Mutating a helical minibinder against a BlaI/MecI/CopY family regulator

The starting design was a 74-residue minibinder that laid two helices against a BlaI/MecI/CopY family transcriptional regulator from Parvularcula. Every structure and binding outcome described here was predicted by computation, and none was measured.

Target sequence: MQSDPSETELRLLKVLWPEGRLSAREIHDAAAVDTGWSFSTTRKTLERMEAKGLIAAEPLHGIKTFVPLRSKLDVVGGLVTRFARNVLDLDGPLPAAAFTGSRLLDEGEAEELEQLLRDLSEGEGDA

Starting binder: SNELLLEKLELLHNVLKHFAKILEGWLEKAEERGDERAIRRTRKKQRELERLTEIFEEEIEEAKEEIAAEEAAQ

Folding the sequences together gives this model.
């Protein structure tokens, strides 16, 4: 069962996603600007992210680097579906019907949204 | 592509707007019946939704910046 990233883990993913690959030091330096947390905190966070299947460690030219295993959309979209399920108590896959009658989505967008949310929910089960 | 990412992020952001309306309704009902515990729980959920909404607003802005940077480099 995959877990959502914590706020700390998501912050590190946000640093990693644009670059695609960074060392632990590079991740820390980018993330610590906003937080001030220690390098030890960054390393522990990366270990948890690796255990959750959010990132993988890969050596590159003798240096340990990290790459994301899940796309930004998969991760942040999953937060939406789990908010709907766990906070709003909405049943099963998030129904597009919750959004019909809204001028924000036309019928084609509602169908695309429903498919997107279904794909994001099913992706959680495969890891 | 950043354009496709932006489109999907904006779609999900609209979902969060609907969640906000749902919680506003829950709050109104809790207030009508004077249910102080439901009021506190609903406001807590509203704060959680606000944090999630901030994540999407930041990601949308970053995607727009990346698209603009790509266009400037052409």
């Amino acid at each position: 069962m995959q877990s959502d990233p914590s706020e700390t883990e998501l912050r590190l993913l946000k640093v990693l996603w644009p670059e695609g690959r960074l060392s632990a030091r590079e991740i820390h330096d980018a993330a610590a600007v906003d937080t001030g947390w220690s390098f030890s905190t960054t390393r522990k966070t990366l270990e948890r992210m690796e255990a959750k299947g959010l990132i993988a460690a890969e050596p590159l030219h003798g240096i340990k680097t990290f790459v994301p295993l899940r796309s930004k959309l998969d991760v942040v979209g999953g937060l939406v579906t789990r908010f709907a399920r766990n906070v709003l108590d909405l049943d099963g896959p998030l129904p597009a019907a919750a959004f019909t009658g809204s001028r924000l989505l036309d019928e084609g967008e509602a169908e695309e949204l429903e498919q997107l949310l279904r794909d994001l929910s099913e992706g959680e089960g495969d890891a | 592509s950043n354009e496709l990412l932006l489109e999907k992020l904006e779609l999900l952001h609209n979902v969060l707007k609907h969640f906000a309306k749902i919680l506003e309704g829950w709050l109104e009902k809790a207030e009508e019946r004077g249910d102080e515990r439901a009021i506190r729980r609903t406001r807590k959920k509203q704060r959680e939704l606000e944090r999630l909404t901030e994540i999407f607003e930041e990601e949308i802005e970053e995607a727009k910046e990346e698209i603009a940077a790509e266009e400037a480099a052409q």

The binder's first helix set L11, L12, V15, L16 and F19 against a hydrophobic target surface that included V80, F83, F99, L113 and L116. On its second helix, L49, L52 and F56 covered the target's V76, L79, V80 and F83, while E58, E59 and E62 formed salt bridges with target lysines. Each step mutated the reference, meaning the best design up to that point.

The first step was F56W, following which the target was predicted to be bound far worse. F56, on the second helix, had rested against the target's V76 and V80. The variant could not be placed reliably, so perhaps the larger indole ring did not fit.

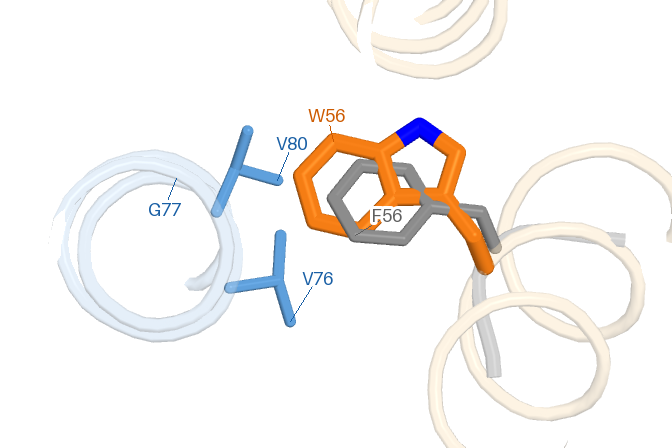
F56W laid onto the earlier pose near target V76, G77 and V80, with the old side chain gray, the new one orange and target residues blue. Throughout, dashed lines are the polar contacts of just the one model drawn; only those that persist from model to model count as bonds in the text.

L23R with L52I was computed to be very harmful to binding. L23 had touched the target's L88, and L52 its L79, V80 and F83. No dependable pose emerged, and either the new charge or isoleucine's branching near the backbone could have been responsible.

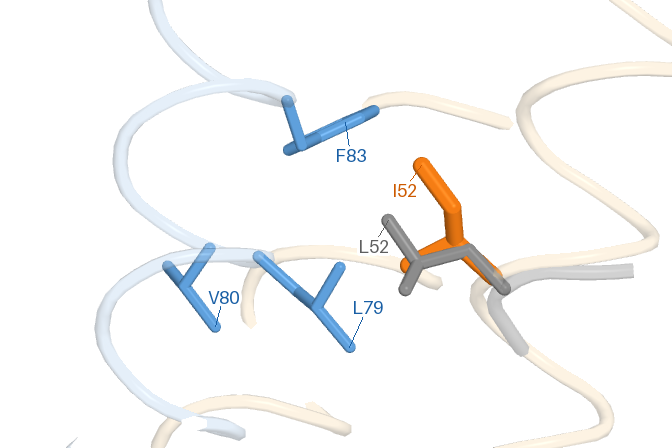
L52I with target L79, V80 and F83.

Taken alone, the L49A variant was expected to bind less tightly than the reference. Alanine still reached the target's F83, but the binder's I22 lost touch with target L88. A lone methyl group may have been too little at this second-helix position.

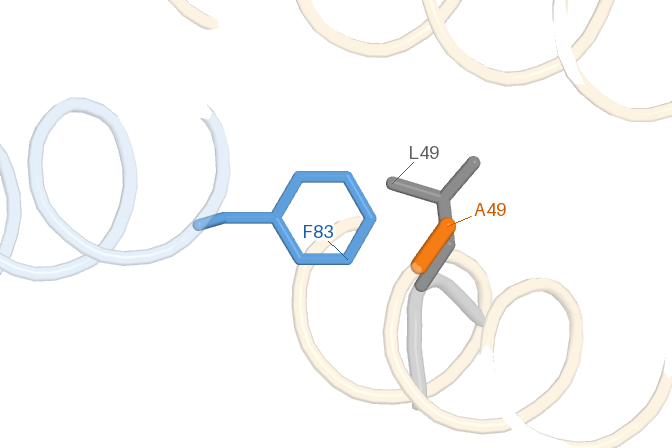
L49A beside target F83.

The model estimated that F19L boosted binding. Leucine kept the target's F83, A84 and F99, gave up V80 and L88, and added V87. Elsewhere on the first helix, L12 reached target L120, V15 reached V80 and W26 reached V87, while I22, L23 and W26 all left L88. The smaller side chain may have let the helix settle more comfortably. This variant became the reference.

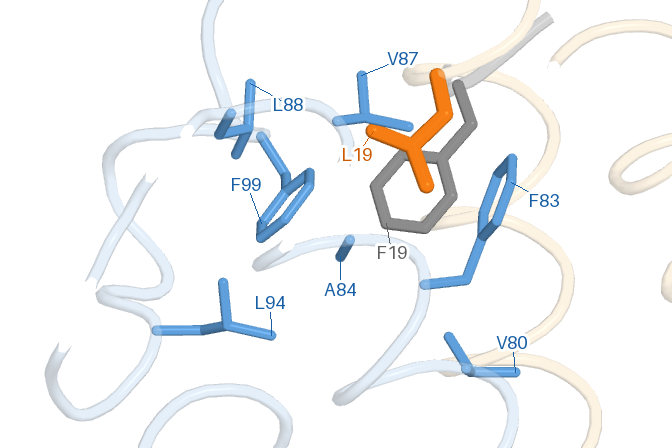
F19L among target V80, F83, A84, V87, L88, L94 and F99.

The predicted effect of L9K was strongly unfavorable. L9 had only grazed the target's V76, yet the lysine variant had no trustworthy pose. That faint contact hardly explained the loss, though repulsion from the target's nearby K72 was one possibility.

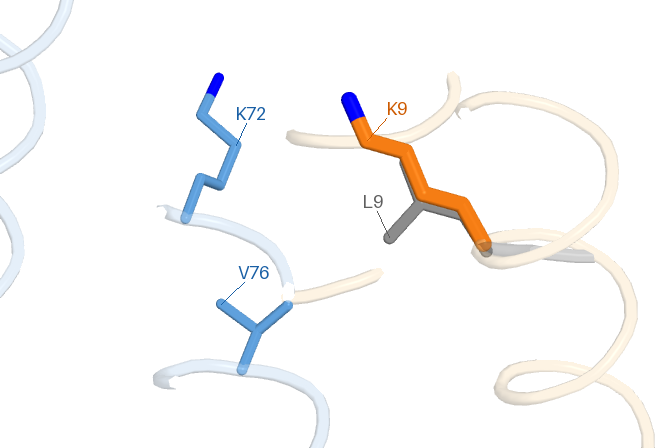
L9K laid onto the earlier pose near target K72 and V76.

Given H18N and F56V, predicted binding stayed about level. On the first helix, asparagine kept histidine's contact with target F99 and hydrogen bond to S102, but lost G101 and the bond to the A98 backbone. Valine only brushed target V76 and V80. New contacts, including binder L52 with V80 and L19 with L88, may have compensated. The pair was not kept.

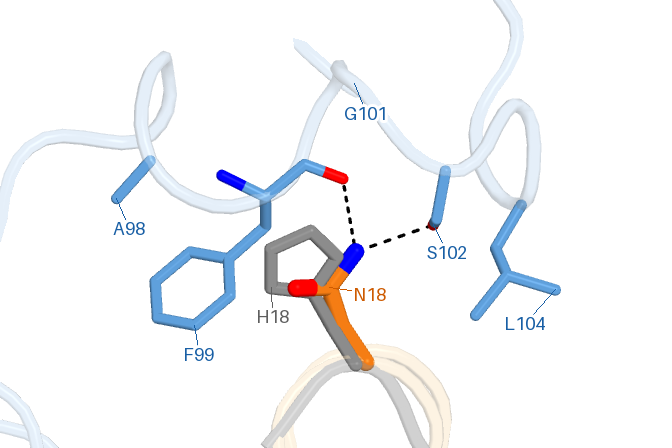
H18N with target A98, F99, G101, S102 and L104.

Following K8M and L12I, the target was expected to be bound much more weakly. K8 had lain against the target's L73 and L116, and L12 against L116 and L120. Both replacements were hydrophobic, yet no credible pose was found, suggesting that shape or the lysine's charge mattered.

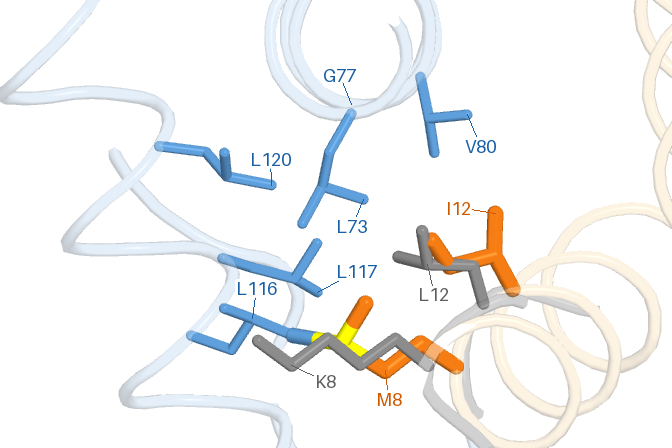
K8M and L12I near target L73, G77, V80, L116, L117 and L120.

L16A was highly damaging to modelled binding. Leucine had sat against the target's V80, which alanine scarcely reached. Binder V15 also lost V80, and L11 lost target L116, so L16 probably helped seat the surrounding helix.

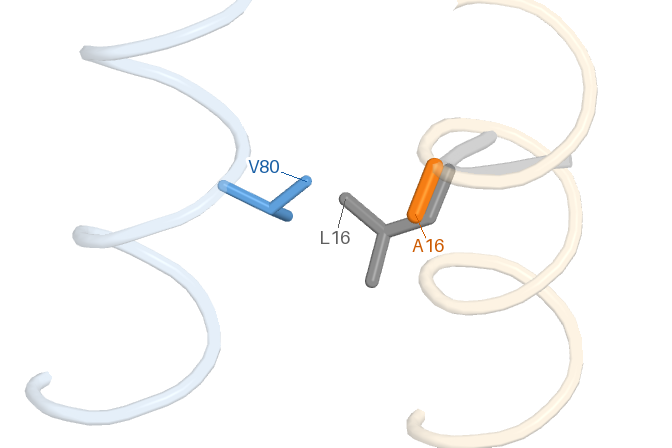
L16A beside target V80.

A variant with K21A and L49K was predicted to bind about as tightly as the reference. K21 had only skimmed the target's S102 and L104, and alanine made no lasting contact. K49 still lay against target F83, plausibly using its hydrocarbon stem as leucine's substitute. The reference stayed as it was.

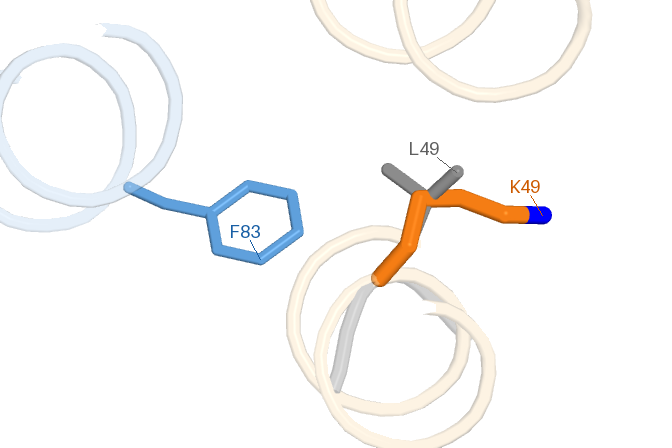
L49K beside target F83.

By the model's estimate, K21L with L52R diminished binding. Position 21 remained marginal. R52 kept the target's F83, gained a salt bridge with D4, and swapped packing against L79 for a hydrogen bond to its backbone. The polar gains may not have repaid putting a charge on a hydrophobic patch, although neither mutation was tested alone.

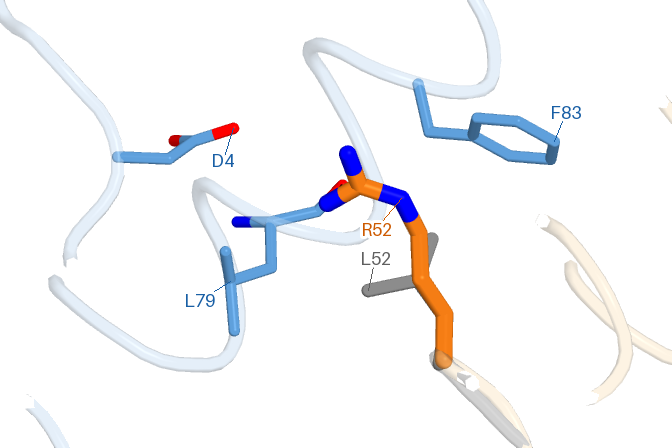
L52R with target D4, L79 and F83.

L12M with K45F had a sharply unfavorable predicted effect. Methionine kept the target's L120 but traded L116 for L73 and G77. On the second helix, F45 replaced a hydrogen bond to target N86 with packing against F83, N86 and V87. Meanwhile binder L11 lost target L113 and L19 lost F99, hinting that the new contacts came at the expense of more useful ones.

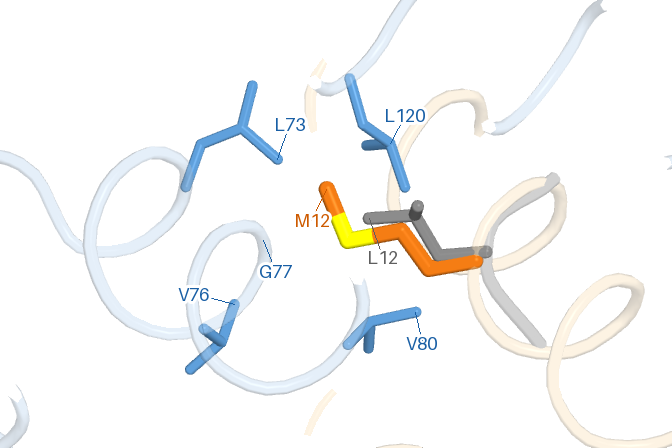
L12M near target L73, V76, G77, V80 and L120, with the old binder laid onto the new pose.

With E7D and E59D, computed binding dropped. D7 no longer sat close to the target's like-charged E112, and D59 kept the salt bridges to target K14 and K72. Binder L19 gained target L88 while L5 lost L73. These contacts offered no clear explanation, though aspartate generally suits a helix less well than glutamate.

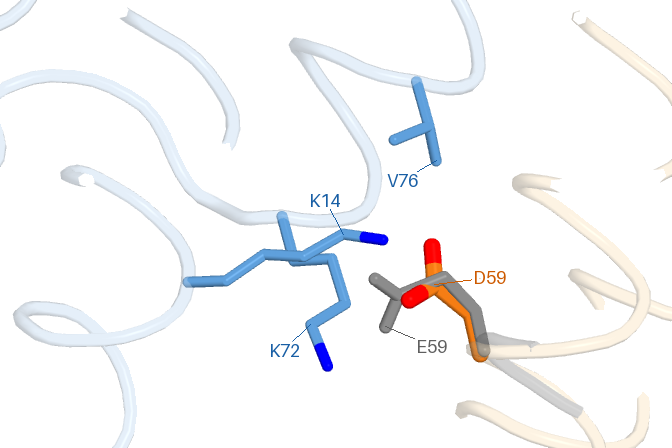
E59D with target K14, K72 and V76.

After N14M and L19Y, the target was predicted to be held less well. Binder position 14 moved from target L105 to L104. Tyrosine kept F83 and A84 but exchanged V87 and F99 for L88 and L94. Binder L23 and W26 returned to L88 and V15 left V80, echoing the starting design, so an aromatic ring at 19 may have undone leucine's fit.

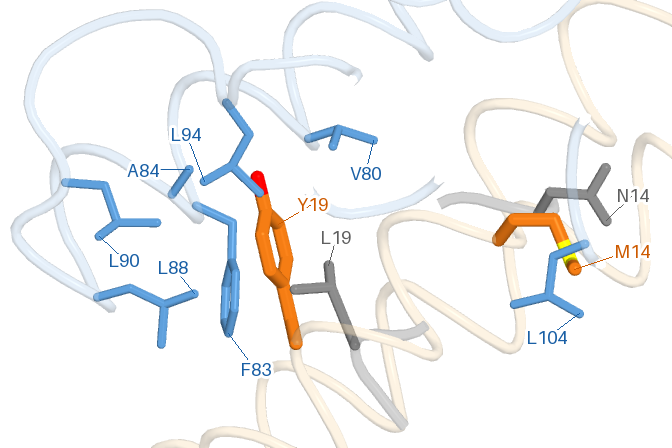
L19Y and N14M near target V80, F83, A84, L88, L90, L94 and L104.

L11A was severely detrimental to predicted binding. Leucine had spanned the target's E109, E112, L113 and L116, and alanine retained only L116. The pose shifted, with binder K8 and L12 losing L116 and V15 losing F99. L11 appeared to anchor this end of the first helix.

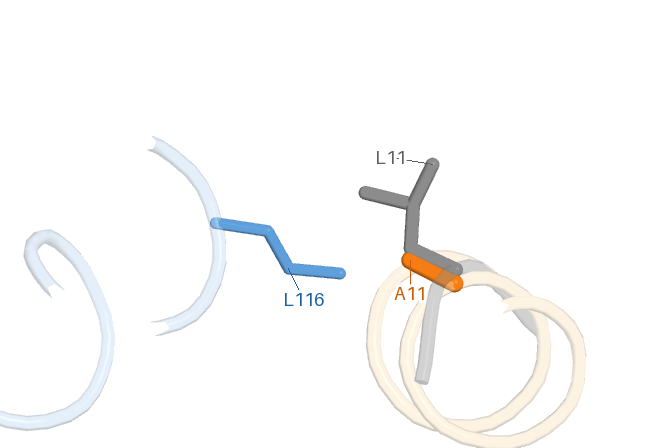
L11A beside target L116, with the old binder laid onto the new pose.

The variant carrying L9I and L52M was expected to bind far less tightly. I9 grazed the target's K72 instead of V76, M52 kept L79 and F83, and binder L12 lost target L120. Such modest changes did not account for so large a fall.

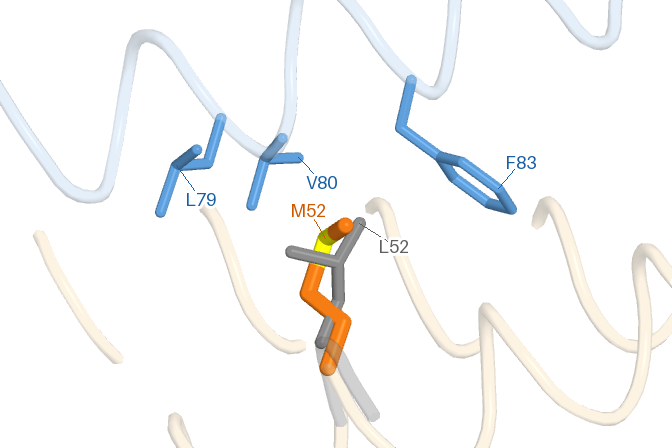
L52M with target L79, V80 and F83.

The model indicated that L12A weakened binding. Alanine kept the target's L120 and picked up V80, but lost L116. The pose moved, and binder L11 came away from target E112 and L113. Leucine's bulk seemed to help keep the helix in register.

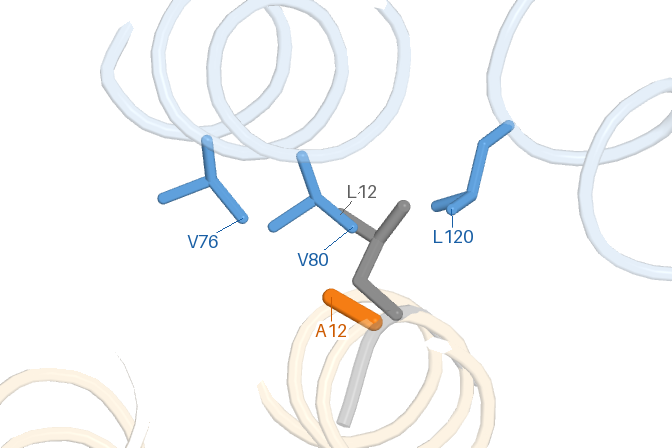
L12A near target V76, V80 and L120, with the old binder laid onto the new pose.

The computed effect of L12W with K45Q was heavily unfavorable. Tryptophan added the target's G77 and V80 to L116 and L120, while Q45 touched V87 in place of the hydrogen bond to N86. Binder L19 lost V87. The broader ring may have crowded the interface, but its effect could not be separated from the loss of the lysine.

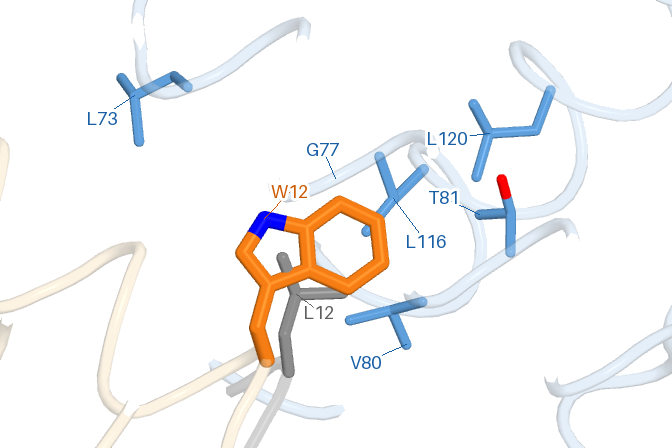
L12W among target L73, G77, V80, T81, L116 and L120.

Given W26Y and L49N, predicted binding rose. Tyrosine only brushed the target's V87 and L88, where tryptophan had pressed on V87, and asparagine still met F83. The gains lay elsewhere, as binder L16 reached F83, L19 reached L88 and L23 reached V87. Less bulk may have let these leucines close in, though neither mutation could be credited alone. Both joined F19L in the reference.

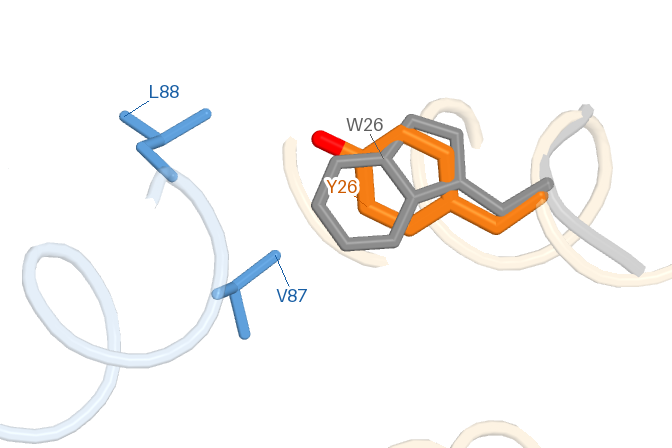
W26Y beside target V87 and L88.

Following Y26H and N49F, the target was predicted to be bound far worse. Histidine just grazed the target's V87, and F49 lay against F83. Farther away, binder L11 lost target L116, L12 lost L120 and N14 lost L105. A change at one end may have tilted the first helix off its other contacts.

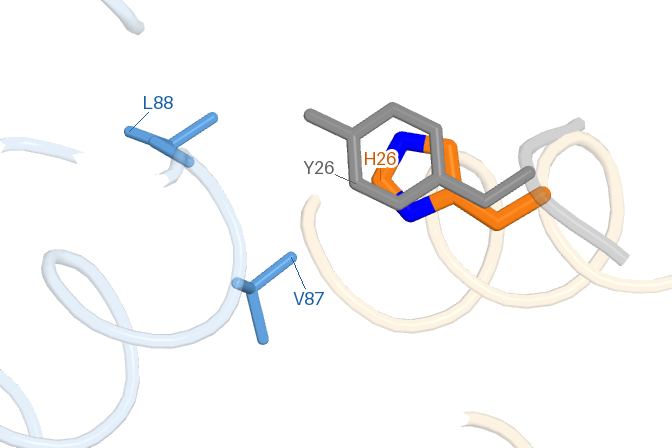
Y26H beside target V87 and L88.

The best design overall carried F19L, W26Y and L49N. It had a confidently modelled interface and was predicted to bind far better than the start.

Final binder: SNELLLEKLELLHNVLKHLAKILEGYLEKAEERGDERAIRRTRKKQRENERLTEIFEEEIEEAKEEIAAEEAAQ

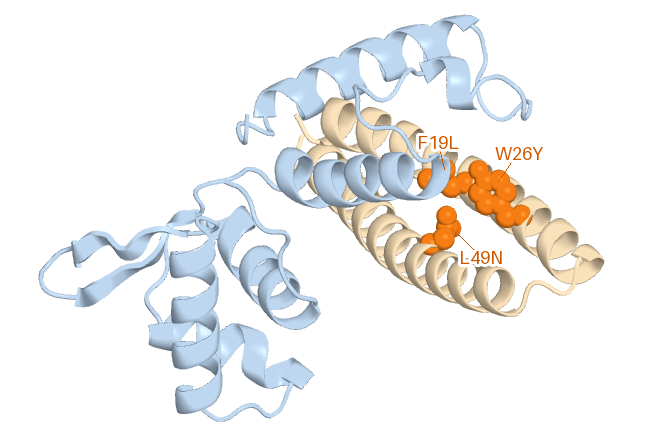
The whole final complex, with the target pale blue, the binder pale orange and the side chains that differ from the start as orange spheres.

For this target, the predictions favor a row of medium-sized aliphatic side chains on the binder's first helix: L11 against the target's L113 and L116, L12 against L116 and L120, V15 against V80 and F99, L16 against V80 and F83, and L19 against F83, A84, V87, L88 and F99. They disfavor alanine at 11, 12 or 16, an aromatic ring at 19 and lysine at 9. No replacement of L12 did as well as leucine.

On the second helix, they favor keeping L52 over the target's L79 and F83, although it was only ever changed in pairs, and avoiding tryptophan at 56, where phenylalanine covered V76 and V80. Glutamates at 58, 59 and 62 complemented the target's lysines, K14 and K72. Position 49 accepted a polar side chain beside F83, with asparagine doing best when paired with Y26, whereas the variants with alanine or phenylalanine there lost ground. Throughout, the predictions favor side chains that leave the central leucines seated over those that merely add bulk or new contacts.